# Antibody swaps against a polyketide cyclase / dehydrase and lipid transport protein

The target, from the Terrabacteria group: MYEFGESTVIRADLSAVWDTVTDVSAWPAWDPHEQQARLDGPFATGTTGWSKPRGGPATTWRLTEVVPRRRWASECDLPGGTLSGVTAYEPLDDRRIRCTKTIRVTGPLTPLFRFYFARRIRRDMLKTWAALETRSA

The starting Fv, with heavy (HC) and light (LC) chains each numbered sequentially: VH: EVQLVESGAEVKKPGSSVKVSCKASGYIFLNYPLHWVRQAPGQGLEWMGGIFPILGLAYYAQKFQGRVTITADESTSTAYMELSSLRSEDTAVYYCARYGKSDEEVEEVWGQGTTVTVSS VL: QSALTQPASVSGSLGQSVTISCTGTSSDLDDDSFVSWYQQHPGKAPNLMIYETTRASGVSNRFSGSKSGNTASLTISGLQAEDEADYYCSSEDSGDNVVFGGGTKLTVL

Modelled complex:
């Protein structure tokens, strides 16, 4: 099992951030790392989503936790394992939010994440949050 | 002591194929991507593609798509690059390189290179 | 041929500093790219010197890398005779695309 993540502070309205991130079909319009995305139902635990990130394969994923304006989690299958992520939003004051995303990998692909993908994904997280800040300002 | 040892020099005719091997040692072969890069005489470096050995998943530069096949044999810790439909401009030194650019480690190891000469 | 533009040659005297530039289009080199610098002595395979701003294991702190906009730079301070070599930049994005610069011959005077 391998776990990695990033955290940053953005200046944005929390309700605007939540509305932006839960509108999955609109992700390609603002997130530079998403080419296509859709959600097959409401943004709620158990709903299946699908996305095609830049530089990665199209994947089907499932929402595993949704706490409005605080956090959401998803999971997808890997060969012999899982890839899961938890994104959290902590309001620091009226205008600042600490964003944290933690990814957990299990199974035989763990070394590839440790030695190759994690650094790329962490950089992408920071870029996505910068774009989210702009979109939600 | 990570090492990549490539197969010997090859002389080929136009229209034929060449298969270069890259034998890895001193590390866990499945844990790292392996790339292929070539260098024509007096020219710069040109990336051809790579492989994730644990997945058996190869990926290619657009220029070489359809002519290059990259494979790996886990049991022998050996990667292969096969280039087909050879032309004189394919004359080059062909390198394999173990990718190793992460938060914990910045180290990339290259093979000694395989000279492939394409001539009539 | 080369997606990244480097000067064909640079020179400097022993003990001085030189900077080698590497410029691409936004699609080849930008803030989201991962830039590397390689040193190649005649007849030898390339050797990774720097990934982004991090030096590879065993590389002297005389070597440093930076990136701004569509340009990356390698700076070598305290030039030594052994620094005379060809230097290549490379850029890779979050996908599986890697491009190289045309190379720069460094001459130590």
């Amino acid at each position: 099992m391998y776990e990695f993540g990033e955290s940053t502070v953005i200046r944005a309205d929390l309700s605007a951030v939540w509305d932006t991130v839960t509108d999955v079909s609109a992700w390609p319009a603002w997130d530079p790392h998403e080419q296509q995305a859709r959600l097959d139902g409401p943004f709620a635990t158990g709903t299946t989503g699908w996305s095609k990130p830049r530089g990665g394969p199209a994947t089907t994923w499932r929402l595993t936790e949704v706490v409005p304006r605080r956090r959401w989690a998803s999971e997808c299958d890997l060969p012999g394992g899982t890839l899961s992520g938890v994104t959290a939003y902590e309001p620091l004051d009226d205008r600042r939010i600490r964003c944290t995303k933690t990814i957990r990998v299990t199974g035989p692909l763990t070394p590839l994440f440790r030695f190759y993908f994690a650094r790329r994904i962490r950089r992408d997280m920071l870029k996505t949050w910068a774009a989210l800040e702009t979109r939600s300002a | 002591e990570v090492q990549l040892v490539e197969s010997g020099a090859e002389v080929k005719k136009p229209g034929s194929s060449v298969k270069v091997s890259c034998k890895a040692s001193g590390y866990i072969f499945l844990n790292y991507p392996l790339h292929w890069v070539r260098q024509a005489p007096g020219q710069g470096l040109e990336w051809m593609g790579g492989i994730f050995p644990i997945l058996g998943l190869a990926y290619y530069a657009q220029k070489f798509q359809g002519r290059v096949t990259i494979t790996a044999d886990e049991s022998t810790s050996t990667a292969y690059m096969e280039l087909s439909s050879l032309r004189s401009e394919d004359t080059a030194v062909y390198y394999c390189a173990r990718y190793g650019k992460s938060d914990e480690e910045v180290e990339e190891v290259w093979g000694q290179g395989t000279t492939v000469t394409v001539s009539s | 041929q080369s997606a990244l533009t480097q000067p064909a040659s640079v020179s400097g005297s022993l003990g001085q500093s030189v900077t080698i530039s590497c410029t691409g289009t936004s699609s080849d080199l930008d803030d989201d790219s991962f830039v590397s610098w390689y040193q190649q002595h005649p007849g030898k395979a390339p050797n990774l010197m720097i990934y982004e701003t991090t030096r590879a294991s065993g590389v002297s702190n005389r070597f440093s890398g930076s990136k701004s906009g569509n340009t990356a730079s390698l700076t070598i301070s305290g030039l030594q005779a052994e620094d005379e070599a060809d230097y290549y930049c490379s850029s890779e994005d979050s996908g599986d695309n890697v491009v190289f610069g045309g190379g720069t011959k460094l001459t130590v005077l």

Every structure and every effect on binding here comes from a computer model of the interface, not from measurement.

## Design 1: HC Y99E

What happens when this CDR-H3 tyrosine becomes glutamate?

Prediction: The design ranks about level with the start, which remains the current lead. Glutamate rests against target Y116 as tyrosine does, so the ring seems dispensable. HC D103 loses its salt bridge to target R119.

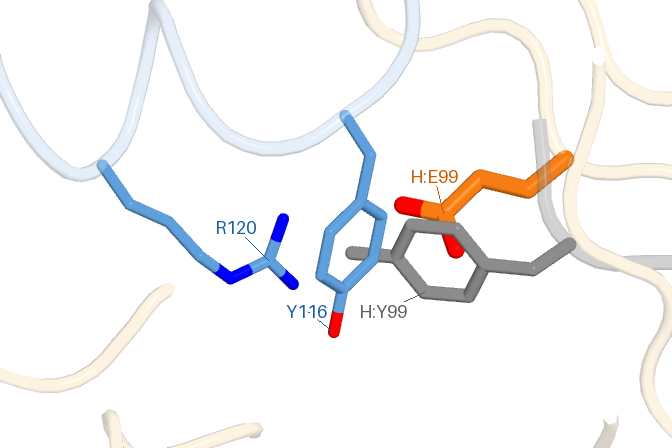
HC Y99E near target Y116 and R120, with the old side chain gray, the new one orange and target residues blue. The close-ups each come from a single predicted structure, whose polar contacts are dashed; a bond that most other predictions lack is treated as absent in the text.

## Design 2: HC E104Y and LC E92Y

How do tyrosines fare in place of glutamates in CDR-H3 and CDR-L3?

Prediction: Predicted affinity falls sharply. In the current lead, HC E104 only grazes target Y2 and R114, while LC E92 forms a salt bridge with target R120. The variant cannot be placed reliably, and this pair alone cannot apportion blame.

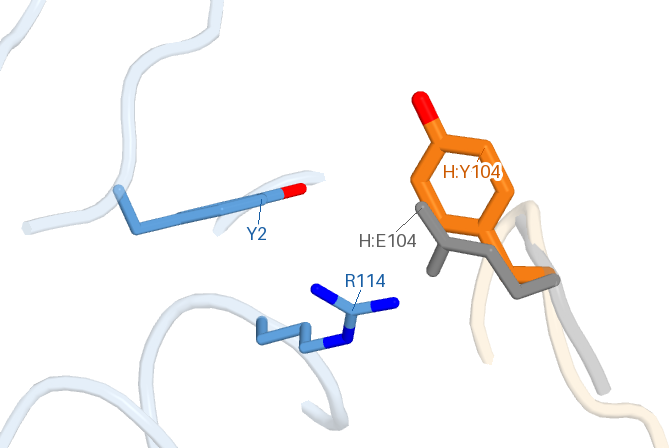
HC E104Y, overlaid on the earlier pose, near target Y2 and R114.

## Design 3: HC S102Y

What does a large aromatic do at this CDR-H3 serine?

Prediction: The design ranks lower. Serine lies against target F115, and tyrosine may be too bulky there, though its modelled pose is too uncertain to tell.

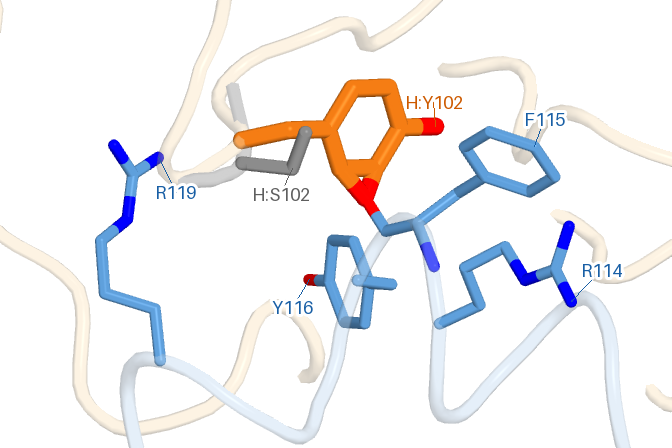
HC S102Y among target R114, F115, Y116 and R119.

## Design 4: LC E92Y

How does this CDR-L3 swap fare alone?

Prediction: It is computed to be strongly unfavorable. No dependable pose emerges, but neutral tyrosine cannot replace glutamate's salt bridge to target R120, a plausible cause. This swap could suffice to explain design 2.

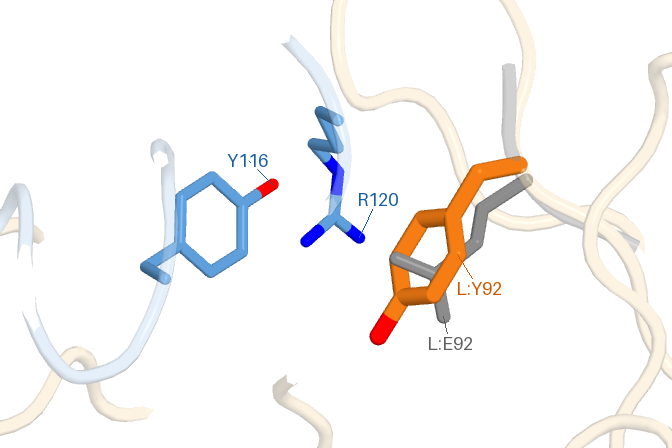
LC E92Y, overlaid on the earlier pose, near target Y116 and R120.

## Design 5: HC S102R

What if the CDR-H3 serine becomes arginine?

Prediction: A much weaker binder is expected. The pose is uncertain, but replacing the serine beside target F115 adds both bulk and positive charge, which this arginine-rich surface probably repels.

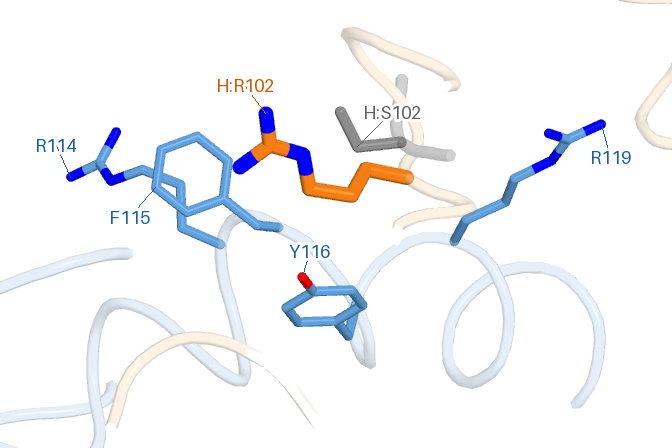
HC S102R among target R114, F115, Y116 and R119.

## Design 6: HC K101R and LC G95F

What follows from pairing arginine in CDR-H3 with phenylalanine in CDR-L3?

Prediction: The design ranks far higher and becomes the current lead. Where lysine only brushes target F115, HC R101 hydrogen-bonds to it, backbone to backbone, and lies against target Y116. LC F95 reaches target F117, whereas glycine makes no lasting contact.

Other contacts shift too: LC D31 gains a backbone hydrogen bond with target K127, and HC D103 loses its bridge to target R119. Better coverage of the aromatic patch may explain the gain, but neither swap can be credited alone.

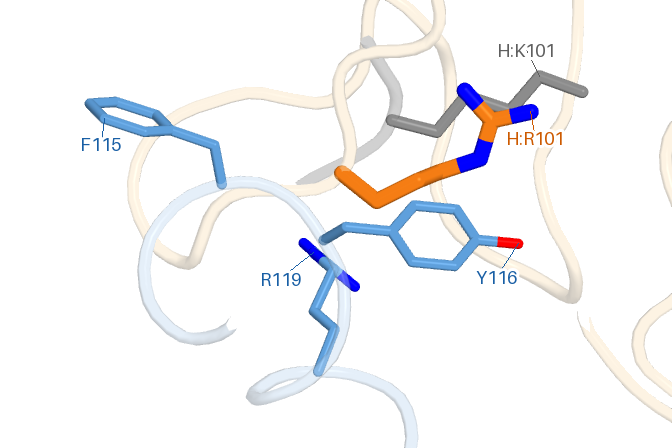
HC K101R beside target F115, Y116 and R119.

## Design 7: HC I54V

Does trimming one carbon from this CDR-H2 side chain matter?

Prediction: Predicted affinity rises, and valine is carried forward. Isoleucine touches target L109, while valine meets both L109 and L112, suggesting a better fit against these helical leucines. Elsewhere, LC Y51 regains target R119 and LC F95 adds target Y116.

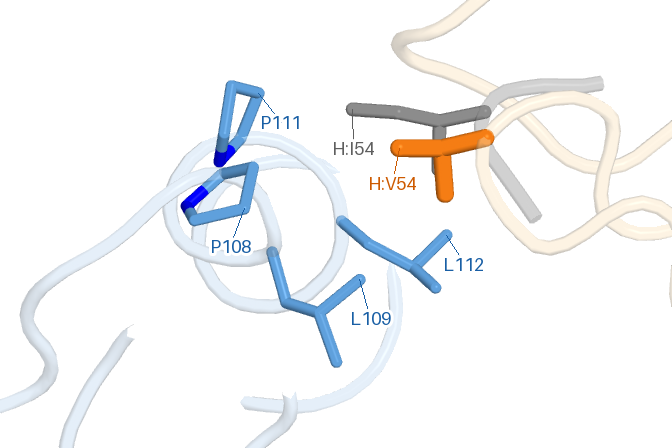
HC I54V near target P108, L109, P111 and L112.

## Design 8: HC D103A

What is the effect of alanine at this CDR-H3 aspartate?

Prediction: The design ranks far lower. Aspartate pairs with target R122, and alanine has no charge to offer. Losing that salt bridge is the likely cause, although the variant yields no trustworthy pose.

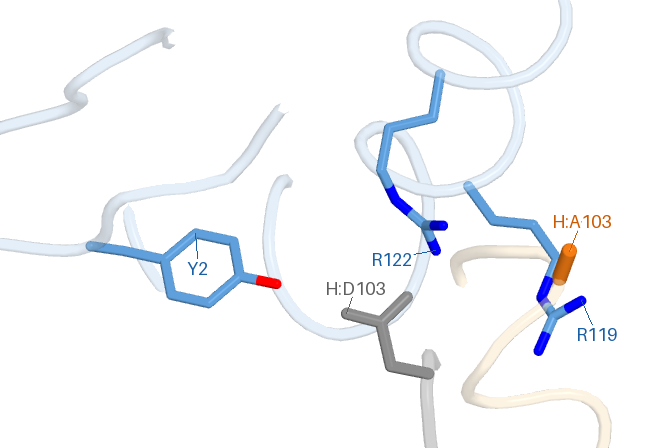
HC D103A, overlaid on the earlier pose, near target Y2, R119 and R122.

## Design 9: HC R101S and HC E104D

How does CDR-H3 respond when both side chains are shortened?

Prediction: Modelled affinity falls steeply. HC D104 keeps glutamate's salt bridge to target R114, but HC S101 loses arginine's backbone bond to target F115 and its contact with Y116. Target R119 trades a hydrogen bond with HC S102 for LC contacts. The new serine looks the likelier cause, though it is not tested alone.

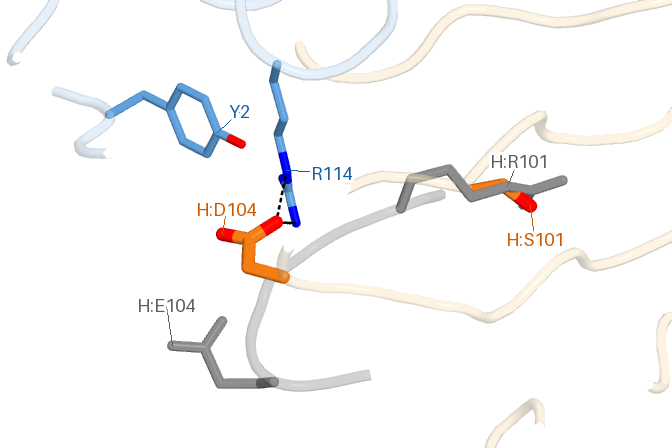
HC R101S and E104D, with the old binder overlaid on the new pose, and target Y2 and R114.

## Design 10: HC G100N

What if this CDR-H3 glycine becomes asparagine?

Prediction: The design is expected to be a stronger binder and takes over as the current lead. Either residue only skims target F115, so direct contact does not explain the gain. Asparagine may reshape the loop, since HC R101 gains a backbone hydrogen bond with target R119. LC D31 also adds a salt bridge to target K127.

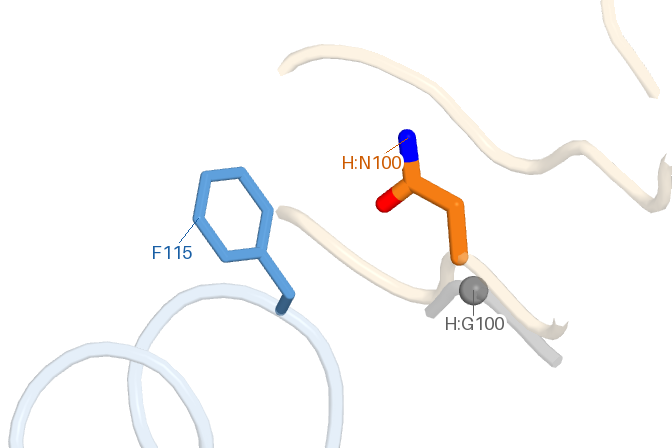
HC G100N beside target F115.

## Design 11: HC F52V

How does valine compare with phenylalanine in CDR-H2?

Prediction: The swap is computed to be unfavorable. Phenylalanine spans target L112 and F117, while valine reaches only L112. HC V54 also loses target L109 and L112, so the ring probably helps seat the loop.

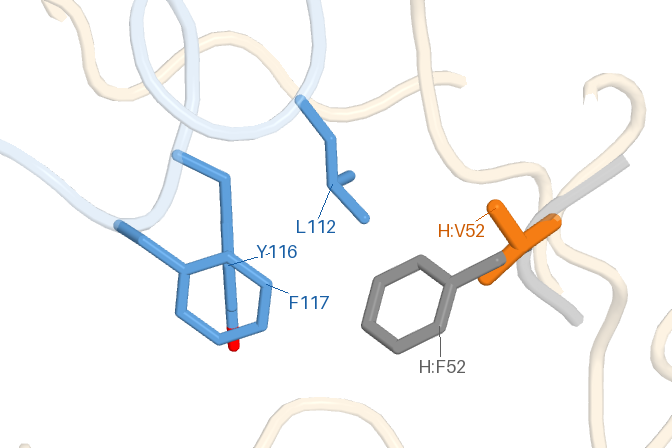
HC F52V near target L112, Y116 and F117.

## Design 12: HC V54I

What happens when isoleucine returns to CDR-H2?

Prediction: The ranking hardly moves, and valine stays. Isoleucine keeps valine's contacts with target L109 and L112 and adds P111. Valine's advantage in design 7 therefore seems to depend on context, which now includes HC N100.

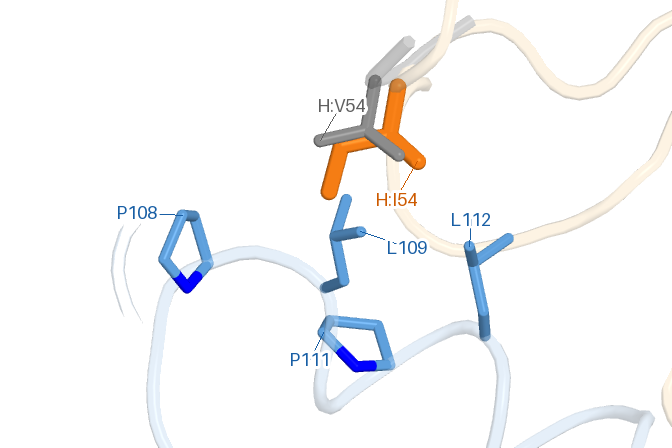
HC V54I near target P108, L109, P111 and L112.

## Design 13: HC R101T and LC D30G

What comes of threonine in CDR-H3 together with glycine in CDR-L1?

Prediction: A far weaker binder is expected. Threonine preserves the backbone hydrogen bonds with target F115 and R119 but gives up Y116. Glycine removes a salt bridge to target R54, and LC F95 loses target F117. Backbone bonds alone appear insufficient, though either swap could be responsible.

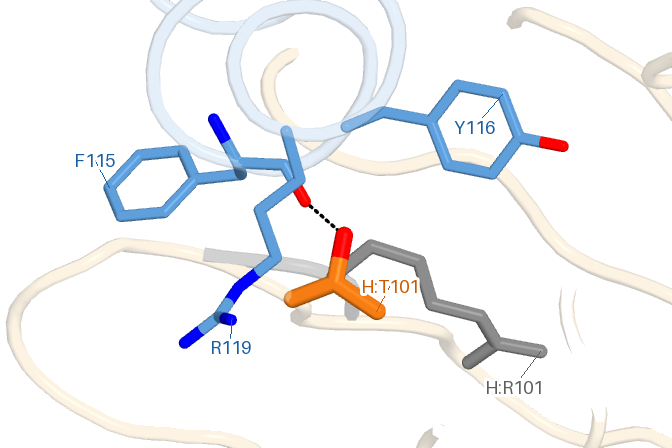
HC R101T beside target F115, Y116 and R119.

## Design 14: HC Y99D and HC R101Q

How do aspartate and glutamine fare together in CDR-H3?

Prediction: The design ranks lower. HC position 99 stays marginal, while glutamine keeps arginine's contacts and adds a hydrogen bond to target R120. The cost may lie elsewhere: LC D31 loses its salt bridge to target K127, LC S33 its bond to target R123, and LC F95 its contact with target F117. The swaps' shares are unknown.

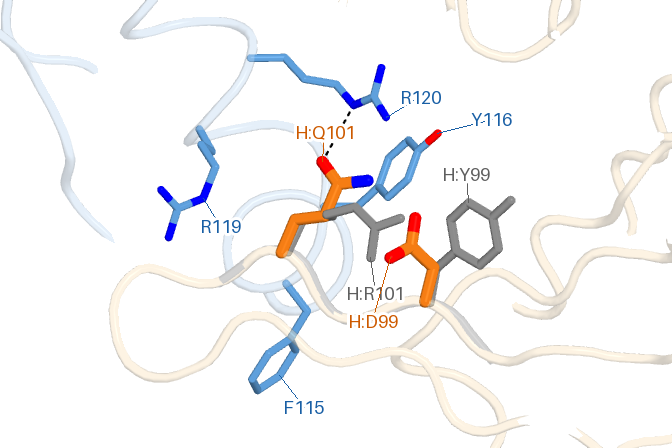
HC R101Q and Y99D among target F115, Y116, R119 and R120.

## Design 15: LC D93V

What does a hydrophobic residue do at this CDR-L3 aspartate?

Prediction: Predicted affinity holds steady, and the current lead stands. Both residues make a backbone hydrogen bond with target R120, which may be why this acid is replaceable.

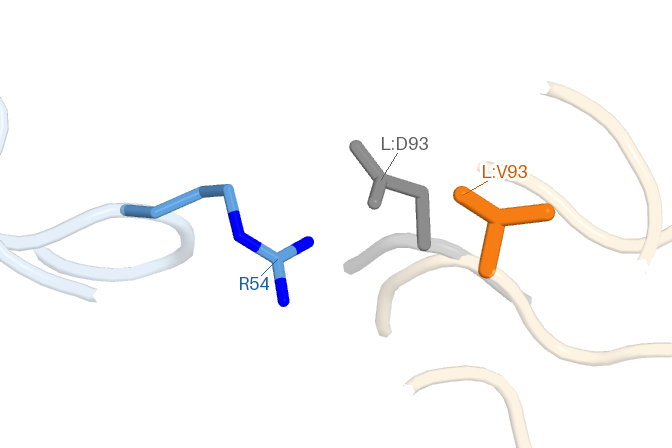
LC D93V with target R54.

## Design 16: LC T54D

What follows from adding an acid to CDR-L2?

Prediction: The swap is computed to be roughly neutral and is not kept. Threonine scarcely reaches target R119, whereas aspartate forms a salt bridge with it. The cost of stripping water from both charges may cancel their attraction.

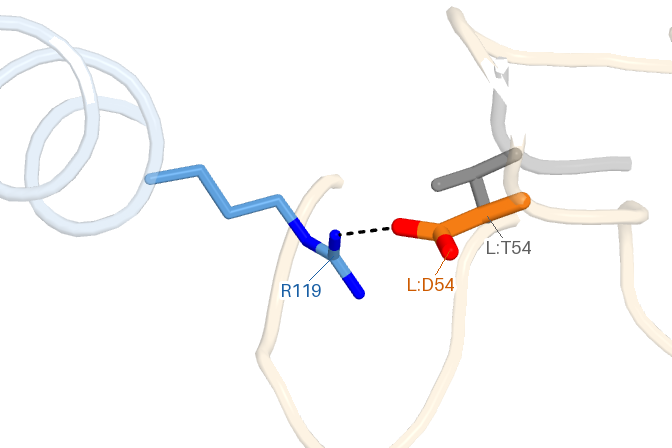
LC T54D beside target R119.

## Design 17: HC S102G

What if the CDR-H3 serine loses its side chain?

Prediction: The design ranks about the same, so serine stays. Glycine loses contact with target F115 but retains the backbone hydrogen bond with R119. Together with designs 3 and 5, this suggests that small size matters more than the hydroxyl.

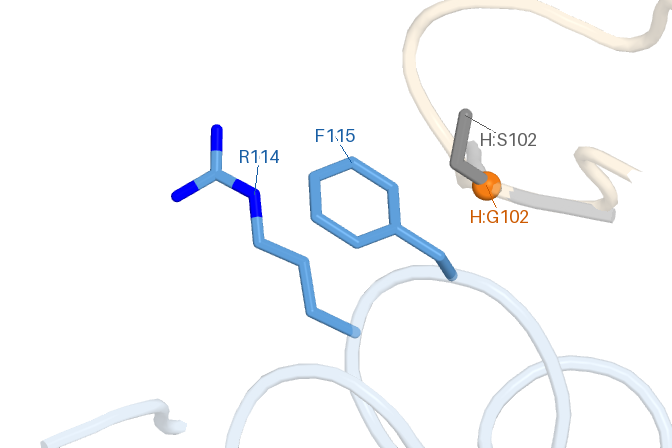
HC S102G near target R114 and F115.

## HC I54V, G100N and K101R with LC G95F

Design 10 carries these swaps and is the overall best, ranking far above the start with a confidently modelled interface.

Its sequence: VH: EVQLVESGAEVKKPGSSVKVSCKASGYIFLNYPLHWVRQAPGQGLEWMGGIFPVLGLAYYAQKFQGRVTITADESTSTAYMELSSLRSEDTAVYYCARYNRSDEEVEEVWGQGTTVTVSS VL: QSALTQPASVSGSLGQSVTISCTGTSSDLDDDSFVSWYQQHPGKAPNLMIYETTRASGVSNRFSGSKSGNTASLTISGLQAEDEADYYCSSEDSFDNVVFGGGTKLTVL

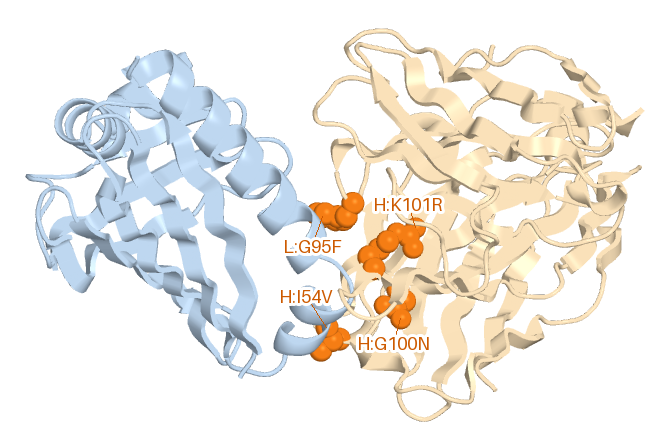
The whole final complex, with the target pale blue, the binder pale orange and side chains that differ from the start as orange spheres.

## What this target wants from a binder

The predictions favor covering the target's hydrophobic stretch of L109, L112, F115, Y116 and F117. That calls for an aromatic ring at HC 52, valine or isoleucine at HC 54, and the pair of HC R101 and LC F95, with asparagine preferred to glycine at HC 100.

They also favor acids facing the target's arginines, most clearly HC D103 at target R122 and LC E92 at target R120. HC E104, LC D30 and LC D31 form further salt bridges whose individual worth is untested, and an extra bridge from LC 54 brings no predicted gain.

HC 102 is best kept small, as serine or glycine. The predictions argue against tyrosine or arginine there, against removing either key acid, and against shrinking HC F52. Every design that replaces HC R101 also ranks lower, though always alongside another swap.